This nanobody has to hold a patch of protein that offers several kinds of chemistry at once. Greasy leucines and an aromatic ring sit close to acidic and basic side chains, so a binder has to cover the oily parts while giving the charged ones suitable partners. A side chain that suits one neighbor can easily offend the next.

The target is a transcriptional regulator from the Bacteroidota/Chlorobiota group, and the sequence shown may be just one of its domains. Every structure described here is modelled, and every design is judged by prediction, not by measured affinity.

Target sequence: MKRLDAHELQKATRRAWDEFSGTQQELADLLELDRSVISRAIRSAGRKHAAVQARVISYVREVPVERRSTYMGRQVSHEWIIDP

Starting nanobody: QVQLVESGGGSVQAGGSLRLSCAASGSIVSLNIMGWYRQAPGKQRELVAAILRSGNTVYADFVKGRFTISRDNAKNTVYLQMNSLKPEDTAVYYCKAVKMPYGVSASDVHYWGQGTQVTVSS

Modelled complex:
Amino acid sequence: MKRLDAHELQKATRRAWDEFSGTQQELADLLELDRSVISRAIRSAGRKHAAVQARVISYVREVPVERRSTYMGRQVSHEWIIDP
Amino acid sequence: QVQLVESGGGSVQAGGSLRLSCAASGSIVSLNIMGWYRQAPGKQRELVAAILRSGNTVYADFVKGRFTISRDNAKNTVYLQMNSLKPEDTAVYYCKAVKMPYGVSASDVHYWGQGTQVTVSS
């Protein structure tokens, strides 16, 4: 079971987008998000995009995407697992 | 669990109309999206139309106003009215439903019907 960091999650989002047979506007409408939010999630890595990225991957590939968080003092790290 | 039962497919001449129905049963209270995809031989399955719980609709560009999706919440049924049918609309049409639980993880559950054949002859 591969654990993805934020950069790997963005790459997985790009691949899921490439598999989607509709327009970016159609995907945005289905997920009830602005198209610009989808566009940024496809292109950019970072925690602020990760929820949208997980939703895109889960919708297109029809599998769950879990976030797993590790807390170490005041710091937190996140990893993602596709189809756990 | 959710089960989807499709009906209304068949054969028509070009220019004709068909109405597809998809009745959902089971744990259906939280279905966020219901809609229709189609797949012709040798092609990818593609979105035709979807309707959200809110009533908002999504149509593929190729529909061009010829199809109308609607939802009867009391019967948990989605309909696709297909007018001005063309031979290129020939495909298996699949009902789809999506349940979208809330959370930090994306745990969407996708349900598919078995498909109904639509054949449009010239």

Numbering simply runs along each chain as shown, so it won't match standard antibody schemes.

In the starting model, the nanobody's CDR1 residue Ile33 packs on target Leu30, while Leu52 and Val58 in CDR2 cover the acidic stretch around target Glu26, Asp29 and Glu32. CDR3 does much of the rest: Lys96 forms a salt bridge with target Glu62, Asp108 forms one with target Arg55, and Ala106 nestles against target Ala54 and Arg55. This is the first baseline. Each design below changes one or two residues of the current baseline.

## Design 1: Ser105Pro

Ser105Pro sits in CDR3. The variant is predicted to associate with the target less readily than the baseline, which stays as it is. In the baseline, Ser105 hydrogen-bonds to the backbone of target Arg67. Proline's side chain has no polar group to replace that bond, a likely part of the loss, and the model gives Pro105 no reliable placement.

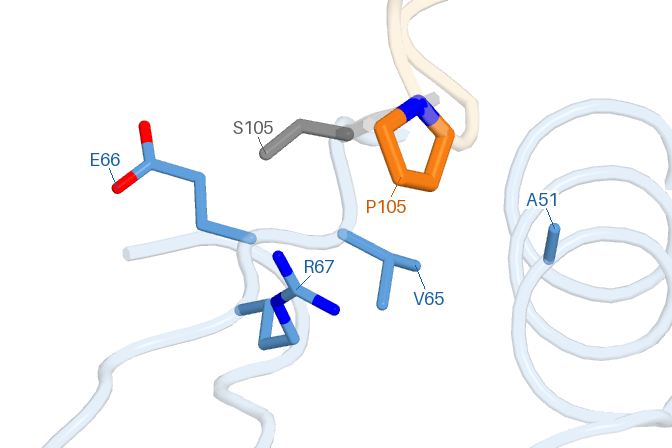
Close-up of Ser105Pro, with the old side chain in gray, the new one in orange and target residues Ala51, Val65, Glu66 and Arg67 in blue. Dashes in these pictures mark polar contacts in a single prediction; a bond that most other predictions lack is treated as absent in the text.

## Design 2: Pro101Tyr

Pro101Tyr is also in CDR3. Bottom line on Pro101Tyr: improved binding, by prediction, and it becomes the new baseline. Pro101 only grazes target Arg55, whereas Tyr101 makes a hydrogen bond to it through its backbone. Neighboring Tyr102 now packs on Arg55 too, though Ala106 loses a backbone hydrogen bond to target Ser58. The gain may come from how the loop settles more than from the new ring.

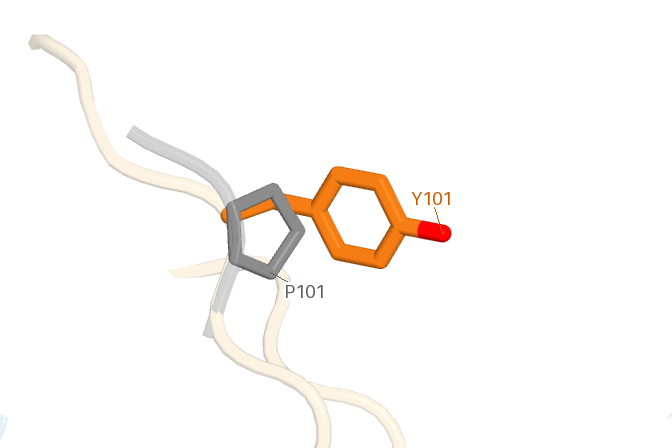
Close-up of Pro101Tyr, where no target residue is close enough to be drawn.

## Design 3: Asp108Gln

Asp108Gln swaps an acid in CDR3 for a neutral amide. Relative to the baseline, it is predicted to be detrimental to binding, so it isn't kept. Asp108 forms a salt bridge with target Arg55; Gln108 rests on target Ser58 and Tyr59 instead. Tyr101 also loses its backbone bond to Arg55. Losing the charge pairing is a plausible cause in this setting.

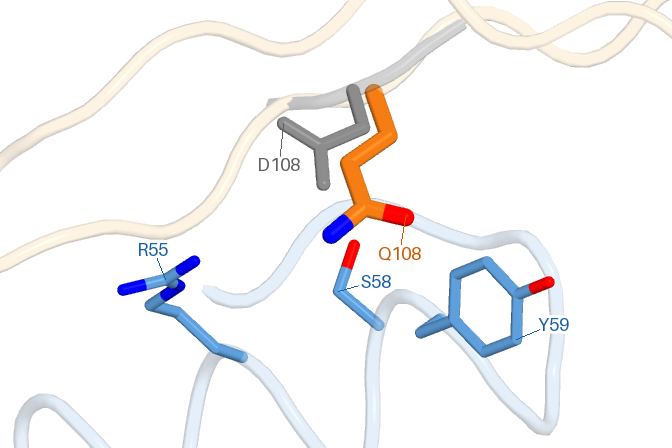
Close-up of Asp108Gln with target residues Arg55, Ser58 and Tyr59.

## Design 4: Ile28Asp and Asp108Gln

Here Asp108Gln comes with a CDR1 mutation, Ile28Asp. The pair is predicted to associate less readily than the baseline, which is unchanged. Residue 28 has no steady target contact before or after. Gln108 again trades the Arg55 salt bridge for packing on target Ser58 and Tyr59. Met100 gains contact with Tyr59, but framework residues Arg45 and Leu47 lose theirs with target Ser21 and Glu26, and Tyr101 again loses its bond to Arg55. The share due to Ile28Asp can't be separated.

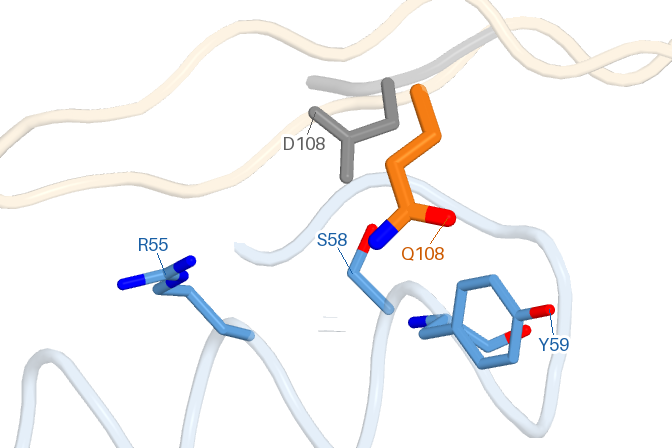
Close-up of Asp108Gln in the design that also carries Ile28Asp, with target residues Arg55, Ser58 and Tyr59.

## Design 5: Lys96Tyr and Met100Trp

Both mutations fall in CDR3. Bottom line on Lys96Tyr with Met100Trp: much poorer binding is predicted, and the baseline stands. Lys96 pairs its positive charge with target Glu62; Tyr96 hydrogen-bonds to target Tyr59 instead, while framework Tyr37 loses its own bond to that residue. Trp100, like Met100, makes only light contact. The missing charge pair is a reasonable suspect, but the two mutations arrive together.

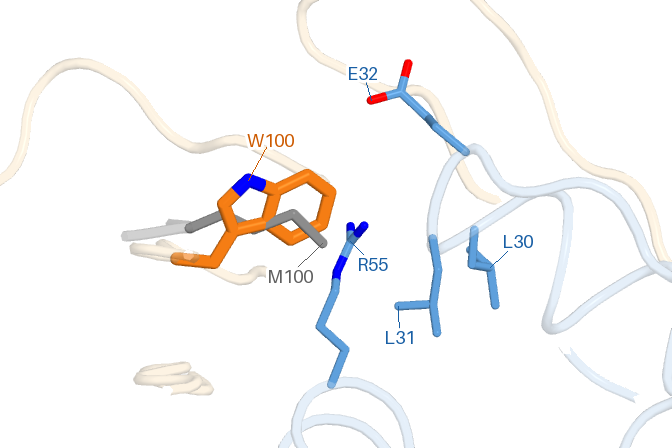
Close-up of Met100Trp in the design that also carries Lys96Tyr, with target residues Leu30, Leu31, Glu32 and Arg55.

## Design 6: Leu52Phe

Leu52Phe enlarges a greasy side chain in CDR2. It is predicted to be strongly detrimental relative to the baseline, and is dropped. Leu52 packs against target Glu32, but the model can't place Phe52 with any certainty. The bulkier aromatic ring is probably too large for this spot.

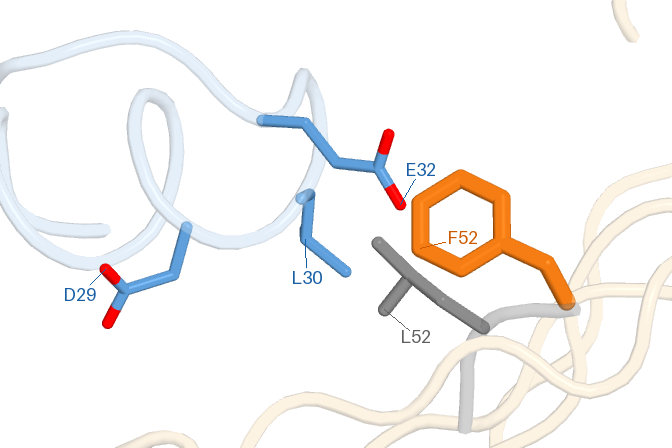
Close-up of Leu52Phe with target residues Asp29, Leu30 and Glu32.

## Design 7: Leu52Pro and Val104Ile

This design joins Leu52Pro in CDR2 to Val104Ile in CDR3. It is expected to associate less readily than the baseline, which stays put. Both new residues keep their old contacts, Pro52 with target Glu32 and Ile104 with target Arg67. The visible losses are in the framework: Tyr37, Arg45 and Leu47 let go of target Tyr59, Ser21 and Glu26. Ile33 and Met100 gain some packing. The contacts don't say which mutation is responsible.

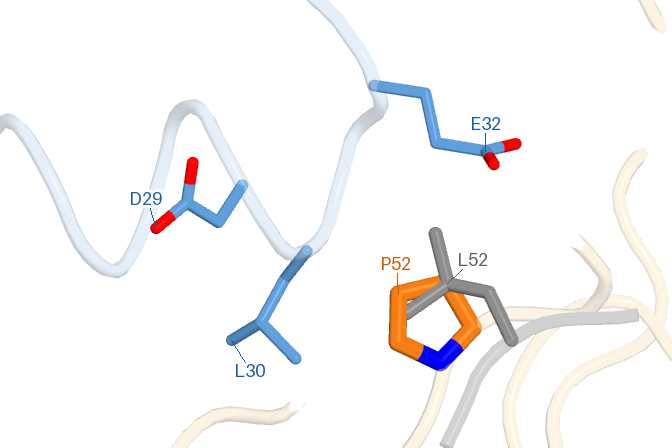
Close-up of Leu52Pro in the design that also carries Val104Ile, with target residues Asp29, Leu30 and Glu32.

## Design 8: Tyr59Phe

Tyr59Phe changes the nanobody's own Tyr59, in CDR2, not the target's. Bottom line on Tyr59Phe: predicted binding is essentially unaffected, and the baseline is retained. The mutation removes a hydroxyl, but either ring merely brushes target Glu26, so there is little to lose. Leu47 does drop its packing on Glu26, without an evident penalty.

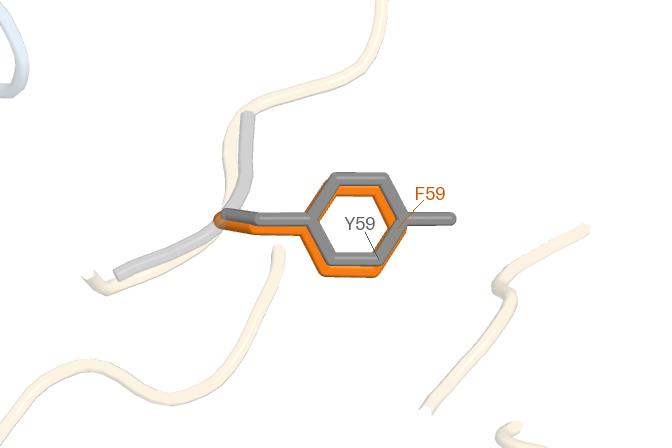
Close-up of Tyr59Phe, where no target residue is close enough to be drawn.

## Design 9: Val58Thr and Ser105Ile

Val58Thr in CDR2 meets Ser105Ile in CDR3. Together they are predicted to be highly detrimental relative to the baseline, and neither is kept. Thr58 still packs nearby, shifting from target Glu26 and Asp29 to Asp29 and Leu30. Ile105 keeps its packing on target Glu66 but loses the hydrogen bond to the Arg67 backbone, as a side chain without polar groups must. That may contribute, though the mutations aren't tested apart.

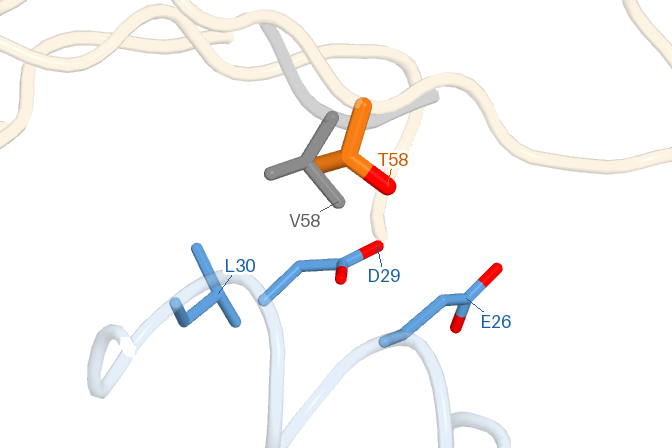
Close-up of Val58Thr in the design that also carries Ser105Ile, with target residues Glu26, Asp29 and Leu30.

## Design 10: Leu52Pro and Tyr101Ile

Leu52Pro returns, now with Tyr101Ile in CDR3. The modelled variant associates less readily than the baseline, which remains in place. Pro52 still packs on target Glu32, and Ile101 keeps the backbone hydrogen bond to target Arg55. Ser54 and Asn56 even gain contacts with target Glu32 and Asp29. Against that, framework Tyr37, Arg45 and Leu47 lose theirs. The contacts alone don't settle the cause.

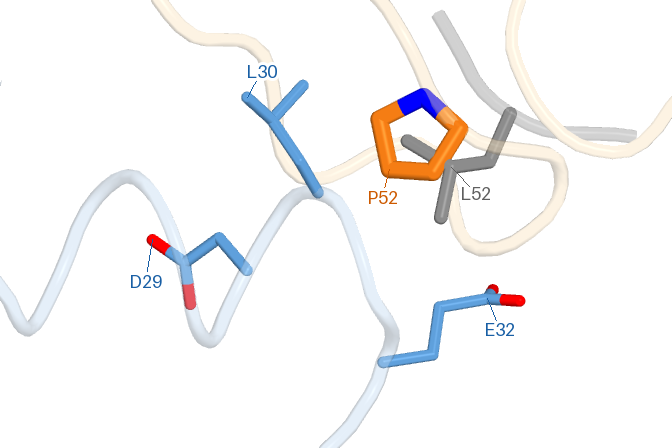
Close-up of Leu52Pro in the design that also carries Tyr101Ile, with target residues Asp29, Leu30 and Glu32.

## Design 11: Asp108Gln and His110Asn

Asp108Gln is tried again, this time beside His110Asn, also in CDR3. Bottom line on the pair: improved binding, as predicted, and both mutations enter the baseline. The Arg55 salt bridge goes, and Gln108 packs on target Tyr59. His110 had packed on Tyr59 and Glu62; the smaller Asn110 only skims Glu62. Ile33 and Met100 now pack on Tyr59, perhaps because trimming residue 110 leaves them room.

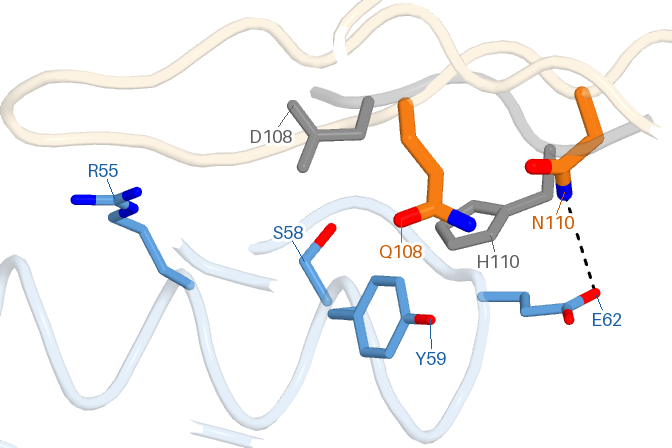
Close-up of Asp108Gln and His110Asn with target residues Arg55, Ser58, Tyr59 and Glu62.

## Design 12: Gln108Lys

Gln108Lys puts a positive charge in CDR3. It is predicted to be severely detrimental relative to the baseline, and is discarded. Gln108 packs on target Tyr59; Lys108 has no dependable position in the model. With target Arg55 close by, repulsion between like charges is a likely contributor.

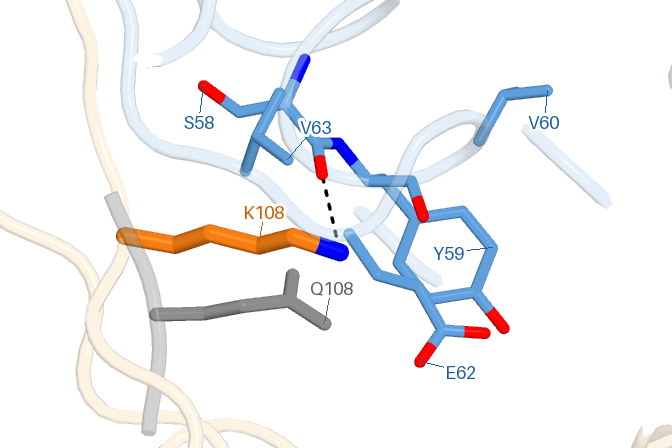
Close-up of Gln108Lys with target residues Ser58, Tyr59, Val60, Glu62 and Val63.

## Design 13: Gln108Glu

Gln108Glu puts a negative charge at the same place. The variant is expected to associate far less readily than the baseline, which holds. Glutamate is nearly the same size as glutamine, yet its modelled pose can't be trusted. An acid could in principle pair with target Arg55, so repulsion from arginine can't explain this one. A neutral side chain seems to suit this setting better than either charge.

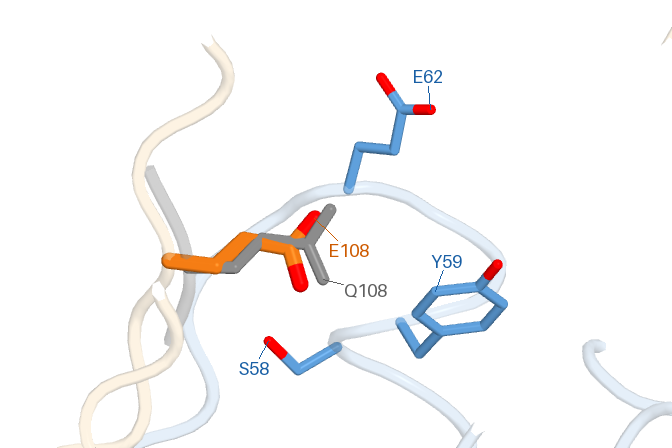
Close-up of Gln108Glu, with the variant laid onto the earlier design's pose and target residues Ser58, Tyr59 and Glu62.

## Design 14: Val98Ile and Gln108Asp

Val98Ile and Gln108Asp are both in CDR3. Bottom line on the pair: far poorer binding is predicted, and the baseline is kept. Asp108 recovers the salt bridge with target Arg55, and Ile98 packs on target Tyr59. Yet the whole pose shifts, Ser54 loses its hydrogen bond to target Glu32, and Met100 leaves Tyr59. One restored charge pair apparently doesn't pay for the rearrangement, whichever mutation drives it.

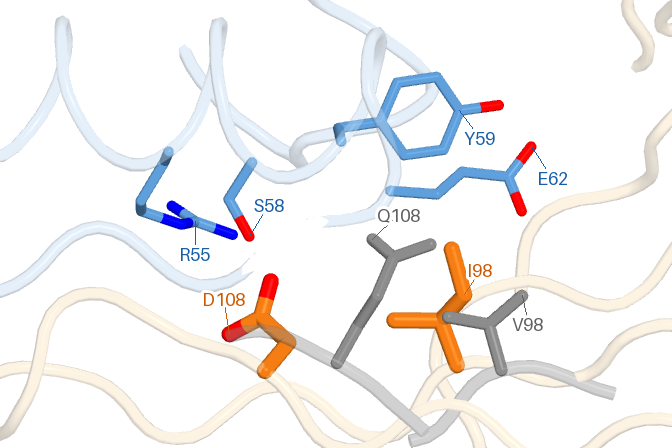
Close-up of Val98Ile and Gln108Asp with target residues Arg55, Ser58, Tyr59 and Glu62.

## Design 15: Ser54Asn and Lys96Tyr

Ser54Asn in CDR2 is paired with Lys96Tyr in CDR3. The combination is predicted to be profoundly detrimental relative to the baseline, and isn't carried forward. In the baseline, Ser54 hydrogen-bonds to target Glu32 and Lys96 forms its salt bridge with target Glu62. Neither replacement is placed convincingly. Tyrosine can't supply lysine's positive charge, which may account for part of the loss.

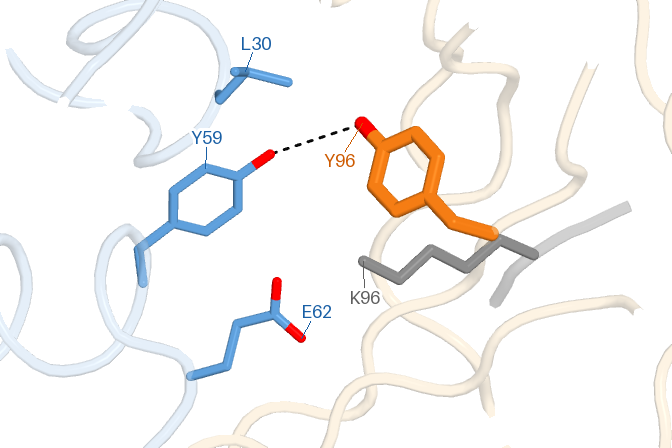
Close-up of Lys96Tyr in the design that also carries Ser54Asn, with target residues Leu30, Tyr59 and Glu62.

## Design 16: Ile33Leu

Ile33Leu is a subtle change in CDR1. Even so, the variant is predicted to associate much less readily than the baseline, which stays. Ile33 packs on target Leu30 and Tyr59, whereas Leu33 can't be positioned with confidence. The two side chains match in size and greasiness, so the difference presumably lies in their shape.

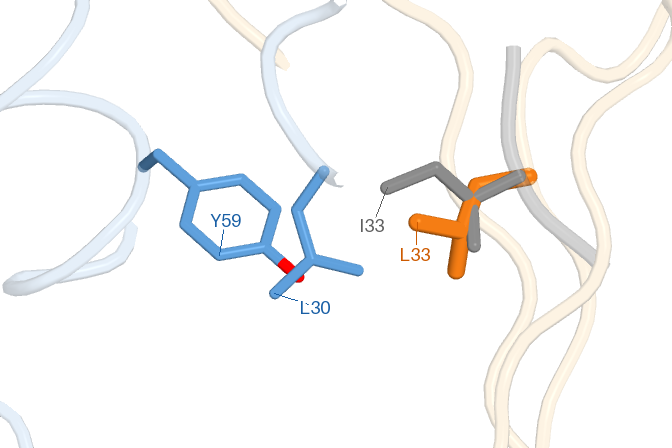
Close-up of Ile33Leu with target residues Leu30 and Tyr59.

## Design 17: Ile28Asp and Leu52Val

Ile28Asp in CDR1 joins Leu52Val in CDR2. Bottom line on the pair: greatly improved binding, by prediction, and both become part of the baseline. Asp28 still has no steady target contact. Val52, though smaller, packs on target Leu30 and Glu32 just as Leu52 does. Around it, Ser54 adds a backbone hydrogen bond to Glu32, and Asn56 packs on target Asp29 and hydrogen-bonds to its backbone. Binder Asp61 also no longer crowds the like-charged target Glu26. The slimmer valine may help CDR2 settle, but the credit can't be divided.

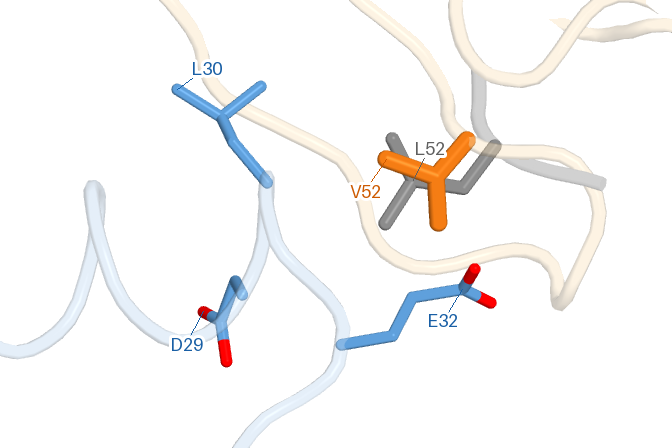
Close-up of Leu52Val in the design that also carries Ile28Asp, with target residues Asp29, Leu30 and Glu32.

## Design 18: Val52Phe

Val52Phe puts a large ring back into CDR2. It is predicted to be very detrimental relative to the baseline, and is rejected. Val52 packs on target Leu30 and Glu32; Phe52 finds no well-defined place. As with the earlier phenylalanine here, excess bulk is the likeliest reason.

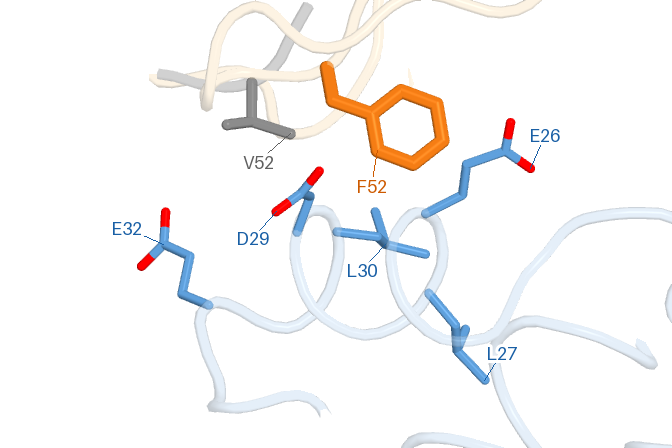
Close-up of Val52Phe with target residues Glu26, Leu27, Asp29, Leu30 and Glu32.

## The final design

The best design overall carries Ile28Asp, Leu52Val, Pro101Tyr, Asp108Gln and His110Asn, and its predicted binding is far better than the starting nanobody's.

Final nanobody: QVQLVESGGGSVQAGGSLRLSCAASGSDVSLNIMGWYRQAPGKQRELVAAIVRSGNTVYADFVKGRFTISRDNAKNTVYLQMNSLKPEDTAVYYCKAVKMYYGVSASQVNYWGQGTQVTVSS

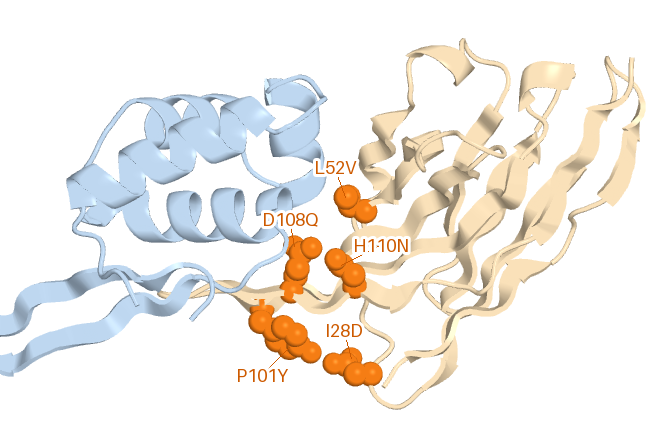
The whole final complex, with the target in pale blue, the binder in pale orange and the side chains that differ from the start as orange spheres.

## What this target wants from a binder

The predictions favor compact, greasy side chains against target Leu30 and Tyr59. Isoleucine at 33 does better than leucine, and valine at 52 belongs to the best design, while phenylalanine at 52 fails in both settings. Proline at 52 also appears only in weaker designs, always with a second mutation.

Near the target's acids, they favor Lys96 facing Glu62, since both designs with tyrosine there fare much worse, though never as a lone change. Ser54 and Asn56 suit Glu32 and Asp29 with small polar groups. At 105, serine reaches the Arg67 backbone, and neither proline nor isoleucine replaces it well.

Position 108 depends on its surroundings. Glutamine loses to aspartate beside His110 but wins alongside Asn110, and there lysine and glutamate both look poor. Aspartate does too, although it was tested with Val98Ile. A salt bridge to Arg55 is therefore no guarantee of a better design. What to avoid, as far as these models can tell, is bulk at 52, a charge at 108 once Asn110 is in place, and the loss of polar or charged partners at 105 and 96.